# Editing a minibinder against acyl-homoserine-lactone synthase

A tyrosine on a target helix stands out at this site, met by both a helix and the long central loop of the starting binder. The target is an acyl-homoserine-lactone synthase from Phyllobacteriaceae, and the binder has 89 residues.

Target sequence: MQIHVVNAANRHLYDDLLDQFFRARHEIYVEEKGWRDADPSGKEIDQFDTDAATYLIGEIGGEVMTGTRLVPTTEPHLLSEVFPHMADFKGLIRHPDVAEWTRGFITKKFREQGHGPIKGQFCGTVMEYCLLEGIKAIGGVQETYWLPLWKRFRWTVRPVGNPREIDGVPCVAAFFDVSRTAQLKALSCGGLSSSILVYRGPYRPFVTEAERRIAV

Starting binder: MSELDEIFGVSSNEWLKANRDKILASVEQYKEYRRSGDLAKAVGEFGFFMEFTDEELEENVEVFLENLESGDDELSDEELRELEREFDQ

Folding the sequences together gives this model.
């Protein structure tokens, strides 16, 4: 598996992978999860899929297996616009070094097919990308039943509010420390000895210098 | 105190210990969502983990409880250098 960084500067190289990525989101978050009504396009795209979003897309032979989205907390994001009440300790975190991490999925086709190491490979590569970009913490609103899995990687979990139900499911807003330890522990669980992160085309930082200066 | 400790202000392990029983109860609820085929409740933001058997989920809970008791998510410098040598080969 290779994991591609896809953003506003290079998305023109990734039309097919992005098409598959947004169709996979429709299958999972519309058809299975029921969060939104079915879209005639067969794609799930929300208000946070902007030029500020970065996608990490895992593929084999041009077929998407896994994907996720990162959005700067200095931009409008799911926690700030939809679930701000989940940040009830110190309020919303808006920091150029803190990113919202949402839509961490495996495609329906690959979910049952011997994907044991893929979790460690993908999560470790997400940490690798964050380290390279100077991101210090990632996370967001999530189901509380995921929390033991992050501790399996020995990730530091930082809650920003109390657990609360969303549509009858216990959820929490929580972030994870980005570190070399977090990267290597996850990659070790995934059985990798070398990077699978790929960047093609014009470079765009996760938060540009201009955006960082405005975000003060 | 780290920069992240100042930004977030909450001790990770103390909060996890205080909420341990709620977290464990939610894992049992997840097993039920999956067994009953309630995809609306079993599909989450991190669907990577939907394929776990009940046995694998119990193992994850055991590791979680062990890590809570240790209180240390950091590797020693020696352990970190060893992993780095293996990865950068």

That tyrosine is target Tyr145. All structures and binding outcomes here are computed predictions, not measurements. Every edit is made in the binder, and each mutant is built on and compared with the incumbent, the best design so far.

## Asparagine in place of Glu3, valine in place of Ile7, alanine in place of Gly9

Problem: What is this mutant's expected binding outcome?

Solution: Likely comparable to the incumbent, which stays. In helix 1, Asn3 removes a like charge near target Asp97, while the smaller Val7 keeps target Ile93 but loses His95. Nearby, Ala9 rests against target Lys90. Small gains and losses may cancel.

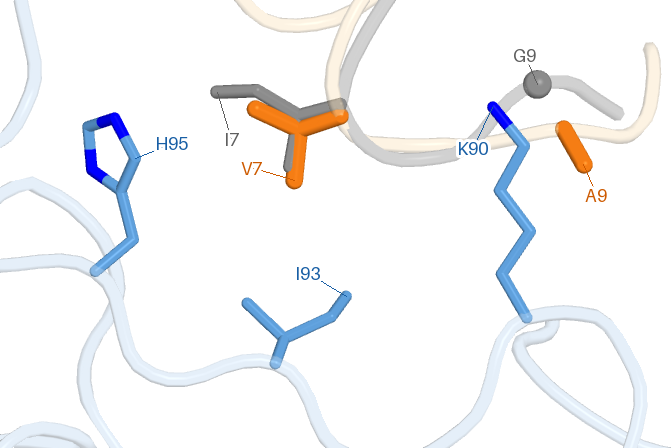
Valine in place of Ile7 and alanine in place of Gly9 (old side chains gray, new orange), with target Lys90, Ile93 and His95 (blue). The close-ups each come from a single predicted structure, whose polar contacts are dashed; the discussion ignores those that don't recur across predictions.

## Phenylalanine in place of Leu4 and Glu45, arginine in place of Leu39

Problem: Is this version predicted to be a better binder?

Solution: No, a poorer one, so it is dropped. In the central loop, Phe45 gains hydrophobic contacts but forfeits the salt bridge to target Arg103. Arg39 pairs with target Glu32 yet approaches the positive Arg111, and Phe4 loses target Arg158 and Asp177. Any of these could contribute.

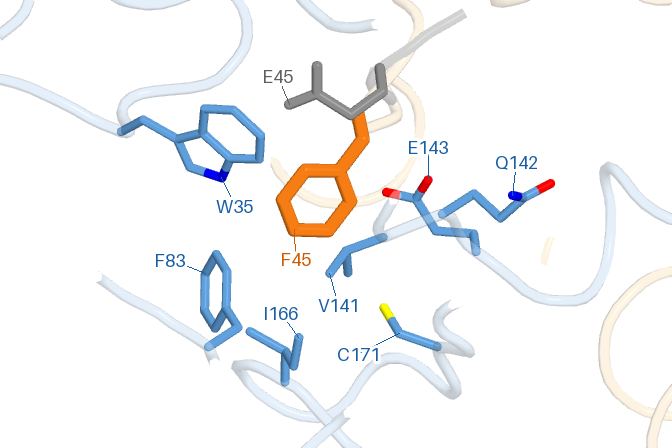
Phenylalanine in place of Glu45, with target Trp35, Phe83 and Ile166.

## Glutamate in place of Leu4, valine in place of Ser26, proline in place of Leu75

Problem: True or false: would these edits favor binding?

Solution: False; they are predicted to disfavor it and are discarded. Glu4 brings negative charge beside target Asp177, and Val26, in helix 2, lacks the hydroxyl that bonds to target Thr144 and Tyr145. Both are plausible costs, whereas Pro75 still touches target Thr181.

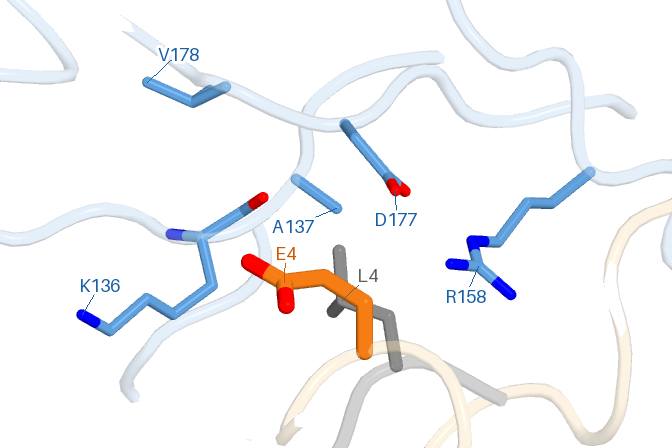
Glutamate in place of Leu4, with target Lys136 and Asp177.

## Glutamine in place of Gly9, histidine in place of Ile23, asparagine in place of Phe87

Problem: How would these edits change the interaction?

Solution: They are predicted to weaken it greatly, so the incumbent stays. In helix 4, Asn87 gains a backbone bond to target Ser194 but retains only Leu184 from the ring's broad footprint. His23 loses target Pro148, while Gln9 meets target Lys90. Lost hydrophobic packing is a likely cause.

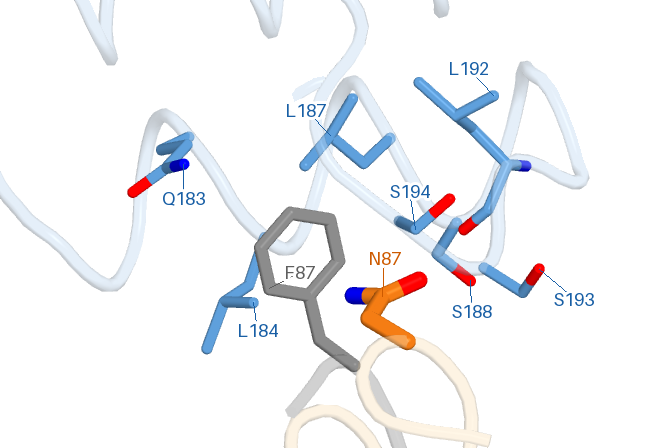
Asparagine in place of Phe87, with target Leu184, Leu187 and Ser194.

## Aspartate in place of Glu3

Problem: What binding outcome is expected from a shorter acid?

Solution: Likely comparable, and the edit is not kept. Asp3 no longer sits near target Asp97 but finds no lasting partner. That like-charge pairing seems to cost little.

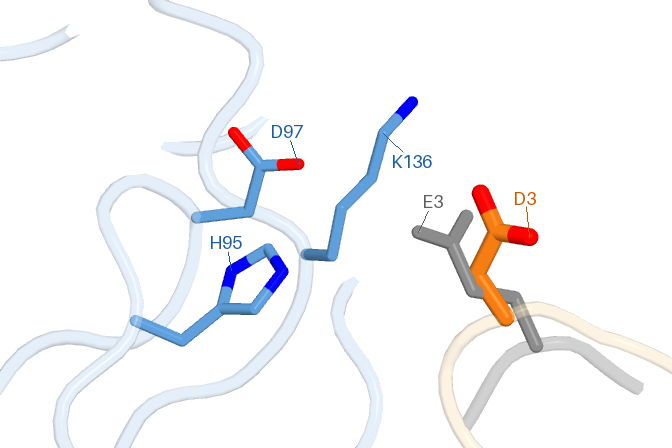
Aspartate in place of Glu3, with target His95 and Asp97.

## Isoleucine in place of Val43

Problem: Does this make a better predicted binder?

Solution: No, the two are on par, and valine stays. The longer loop side chain trades target Ile28 for Glu32 and keeps its backbone bond to Lys33, apparently an even exchange.

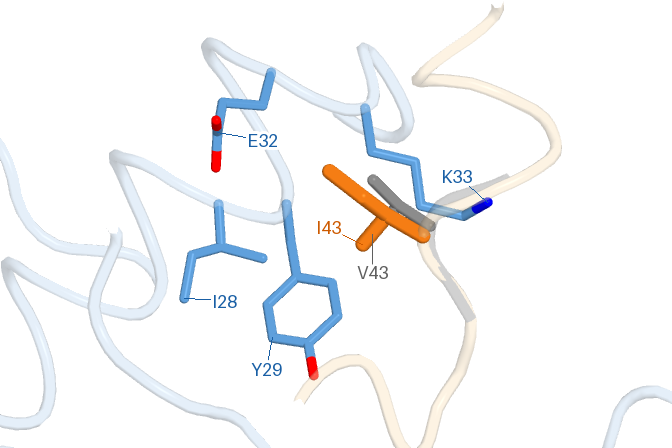
Isoleucine in place of Val43, with target Ile28, Glu32 and Lys33.

## Glutamate in place of Phe46

Problem: True or false: would this edit favor binding?

Solution: True, as modelled, and the mutant becomes the incumbent. Phe46 lies among target Trp101, Trp146 and Trp150. Glu46 instead lies against target Leu78 and Phe83, taking over the Arg103 salt bridge from binder Glu45. Binder Gly44 also gains a backbone bond to target Glu143, so the benefit may come from the whole loop resettling.

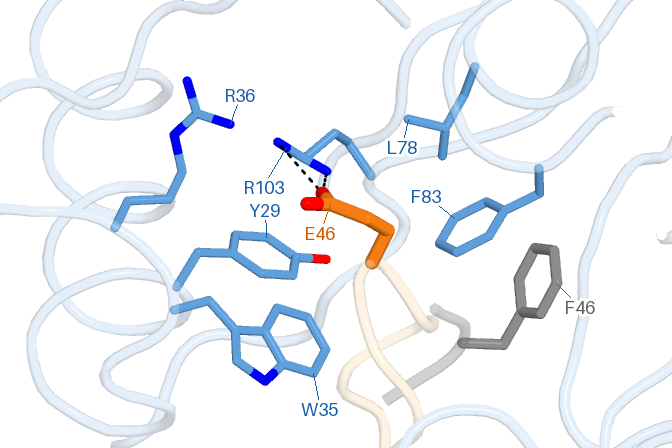
Glutamate in place of Phe46, the old binder overlaid on the new pose, with target Leu78, Phe83 and Arg103.

## Methionine in place of Glu46, leucine in place of Glu51, aspartate in place of Glu56

Problem: How would editing these acids change the interaction?

Solution: It would weaken it sharply, by prediction, so all three glutamates stay. Uncharged Met46 cannot pair with target Arg103. In the same loop, Leu51 lets go of target Arg111, His115 and Lys119, and the shorter Asp56 in helix 3 loses the salt bridge to Lys119. Acids probably suit this basic surface, though no edit is isolated.

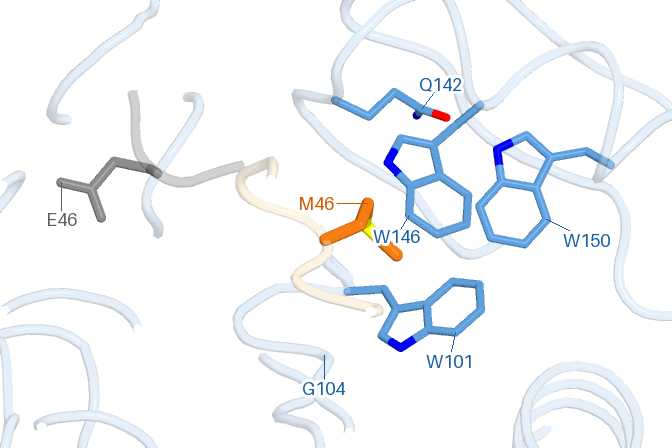
Methionine in place of Glu46, the old binder overlaid on the new pose, with target Trp101, Gln142 and Trp146.

## Threonine in place of Val43, glutamine in place of Glu51, glycine in place of Asp88

Problem: What is the expected effect on binding?

Solution: Likely impaired, and the mutant is set aside. Thr43 adds a hydrogen bond to target Lys33, and Gly88 a backbone bond to target Ser193. However, Gln51 loses its charge and its contact with target His115, and glycine may loosen helix 4. The cause remains unresolved.

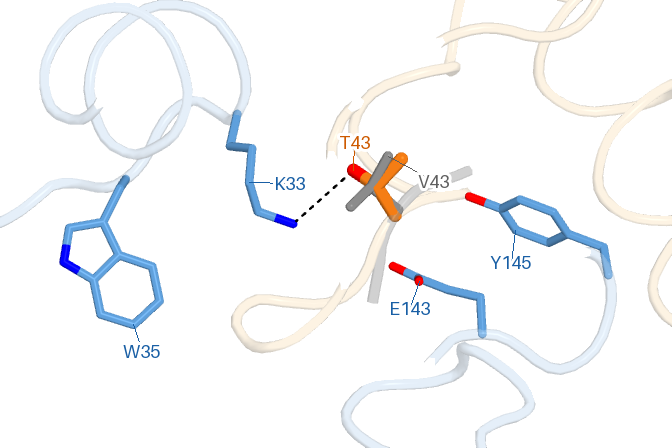
Threonine in place of Val43, with target Lys33 and Trp35.

## Valine in place of Asn19

Problem: Is the valine version expected to bind better?

Solution: No, they are level, and Asn19 remains. Either side chain leans from helix 2 onto target Pro163, which suggests that polarity matters little here.

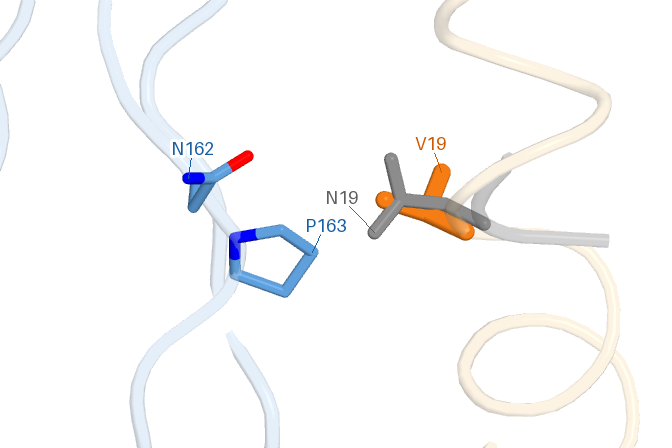
Valine in place of Asn19, with target Asn162 and Pro163.

## Lysine in place of Phe49

Problem: True or false: would lysine here favor binding?

Solution: False; predicted binding is essentially unaffected, and Phe49 stays. Lys49 keeps target Ile28, exchanges Lys33 and Arg111 for Tyr29 and Phe105, and preserves the loop's backbone bonds to target Gly104 and Ile106. Those bonds may matter more than the ring.

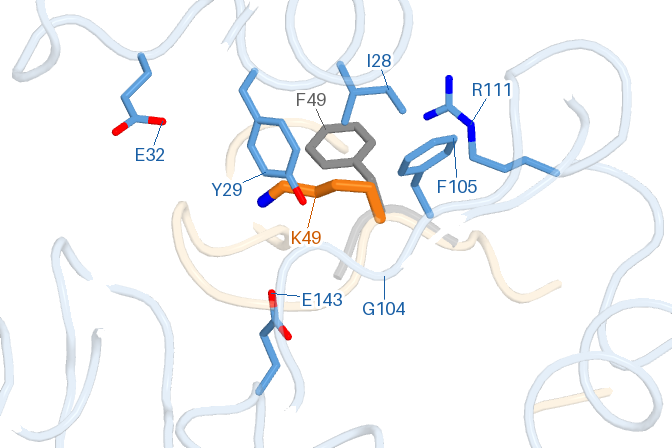
Lysine in place of Phe49, with target Ile28, Tyr29 and Phe105.

## Methionine in place of Gln29

Problem: How would this edit change the modelled interaction?

Solution: It likely wouldn't, so the incumbent stands. Gln29, in helix 2, only grazes target Gly168 and Pro170, whereas Met29 settles against Tyr145 and Pro170. The contacts do not explain why this brings no gain.

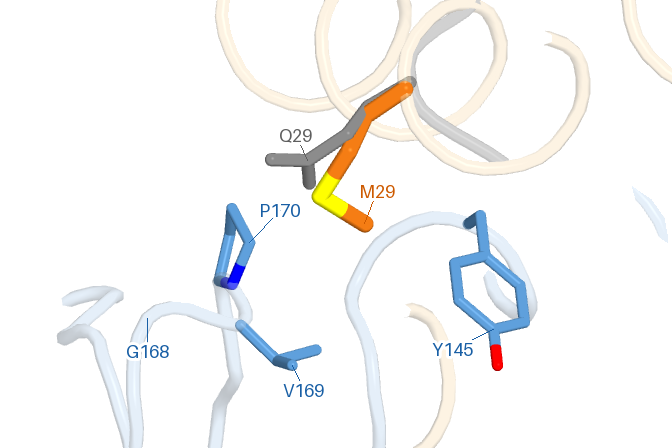
Methionine in place of Gln29, with target Tyr145 and Pro170.

## Asparagine in place of Leu4, threonine in place of Val43, serine in place of Gly44

Problem: What binding outcome is expected from this combination?

Solution: Likely improved, and all three edits enter the incumbent. Where Leu4 only packs, Asn4 hydrogen-bonds to target Asp177 and the Lys136 backbone. The hydroxyls of Thr43 and Ser44 bond to target Lys33 and Glu143, respectively. Neutral polar groups plausibly suit these charged partners, but no edit earns sole credit, and Thr43 also appears in a poorer mutant.

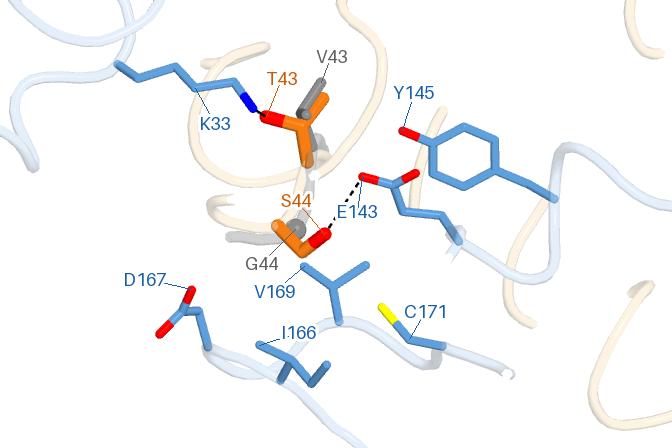
Serine in place of Gly44 and threonine in place of Val43, with target Lys33, Glu143 and Ile166.

## Arginine in place of Gln29, alanine in place of Val63 and Leu75

Problem: Is this mutant predicted to outdo the incumbent?

Solution: No, they are on par, and nothing is carried forward. Arg29 finds no stable partner, Ala63 in helix 3 still meets target Arg152, and Ala75 nearly loses target Arg154 and Thr181. A new salt bridge from binder Glu79 to target Arg154 may compensate.

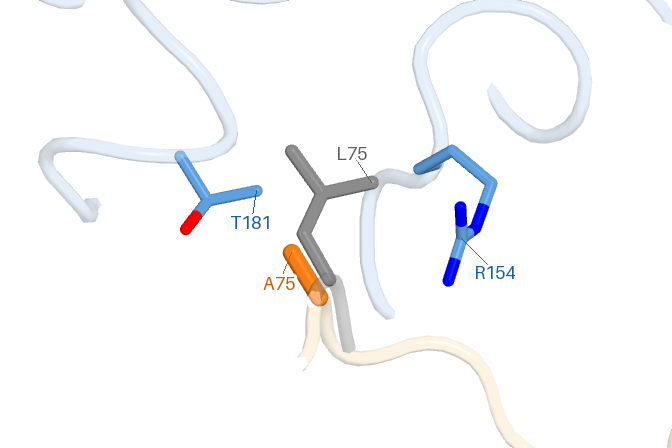
Alanine in place of Leu75, with target Arg154 and Thr181.

## Leucine in place of Glu45

Problem: True or false: would this loop edit favor binding?

Solution: False; it is expected to disfavor binding, and Glu45 stays. Leucine removes a like charge near target Asp167 and adds contacts including Val141 and Ile166. However, its backbone bond to Asp167 disappears, as do those from binder Ser44 and Gly47 to target Lys33. Disturbing this network may outweigh the extra packing.

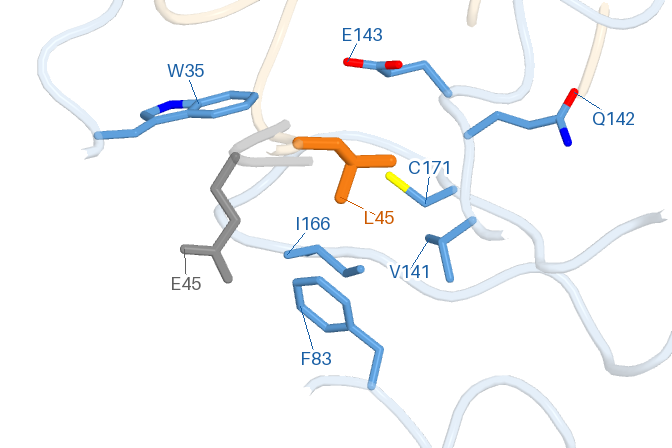
Leucine in place of Glu45, with target Trp35, Val141 and Ile166.

## What this target wants

Best design overall: MSENDEIFGVSSNEWLKANRDKILASVEQYKEYRRSGDLAKATSEEGFFMEFTDEELEENVEVFLENLESGDDELSDEELRELEREFDQ

It carries Asn4, Thr43, Ser44 and Glu46, has a confidently modelled interface, and is predicted to bind far better than the start.

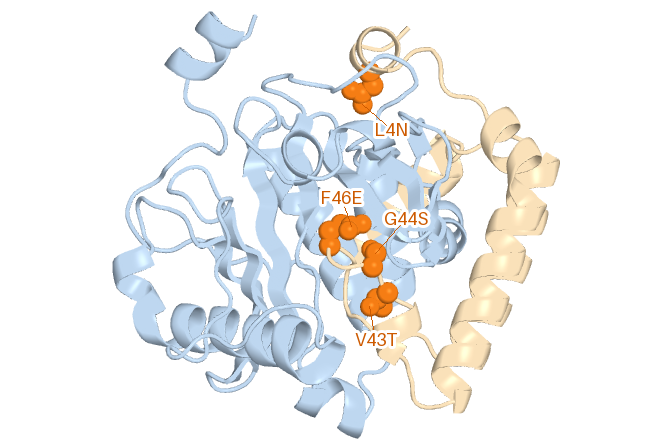
The final complex, with the target pale blue, the binder pale orange and side chains that differ from the start as orange spheres.

The predictions favor a polar stretch in the binder's central loop. Single edits support glutamate at 45 and 46, although the salt bridge to target Arg103 is absent from the final model. Hydroxyls at 43 and 44 and asparagine at 4 are favored as a group.

Combined edits also argue for keeping binder Glu51 and Glu56 near target Lys119, binder Ser26 bonded to target Thr144 and Tyr145, and hydrophobic bulk at binder positions 23 and 87. The binder's Phe8, Trp15 and Phe48 pack broadly but are untested, while positions 3, 19, 29 and 49 tolerate the replacements tried.

The predictions discourage hydrophobic side chains at 45 and, less certainly, an acid or aromatic ring at 4. Extra packing alone does not reliably improve predicted binding, especially where it disturbs the loop's hydrogen bonds.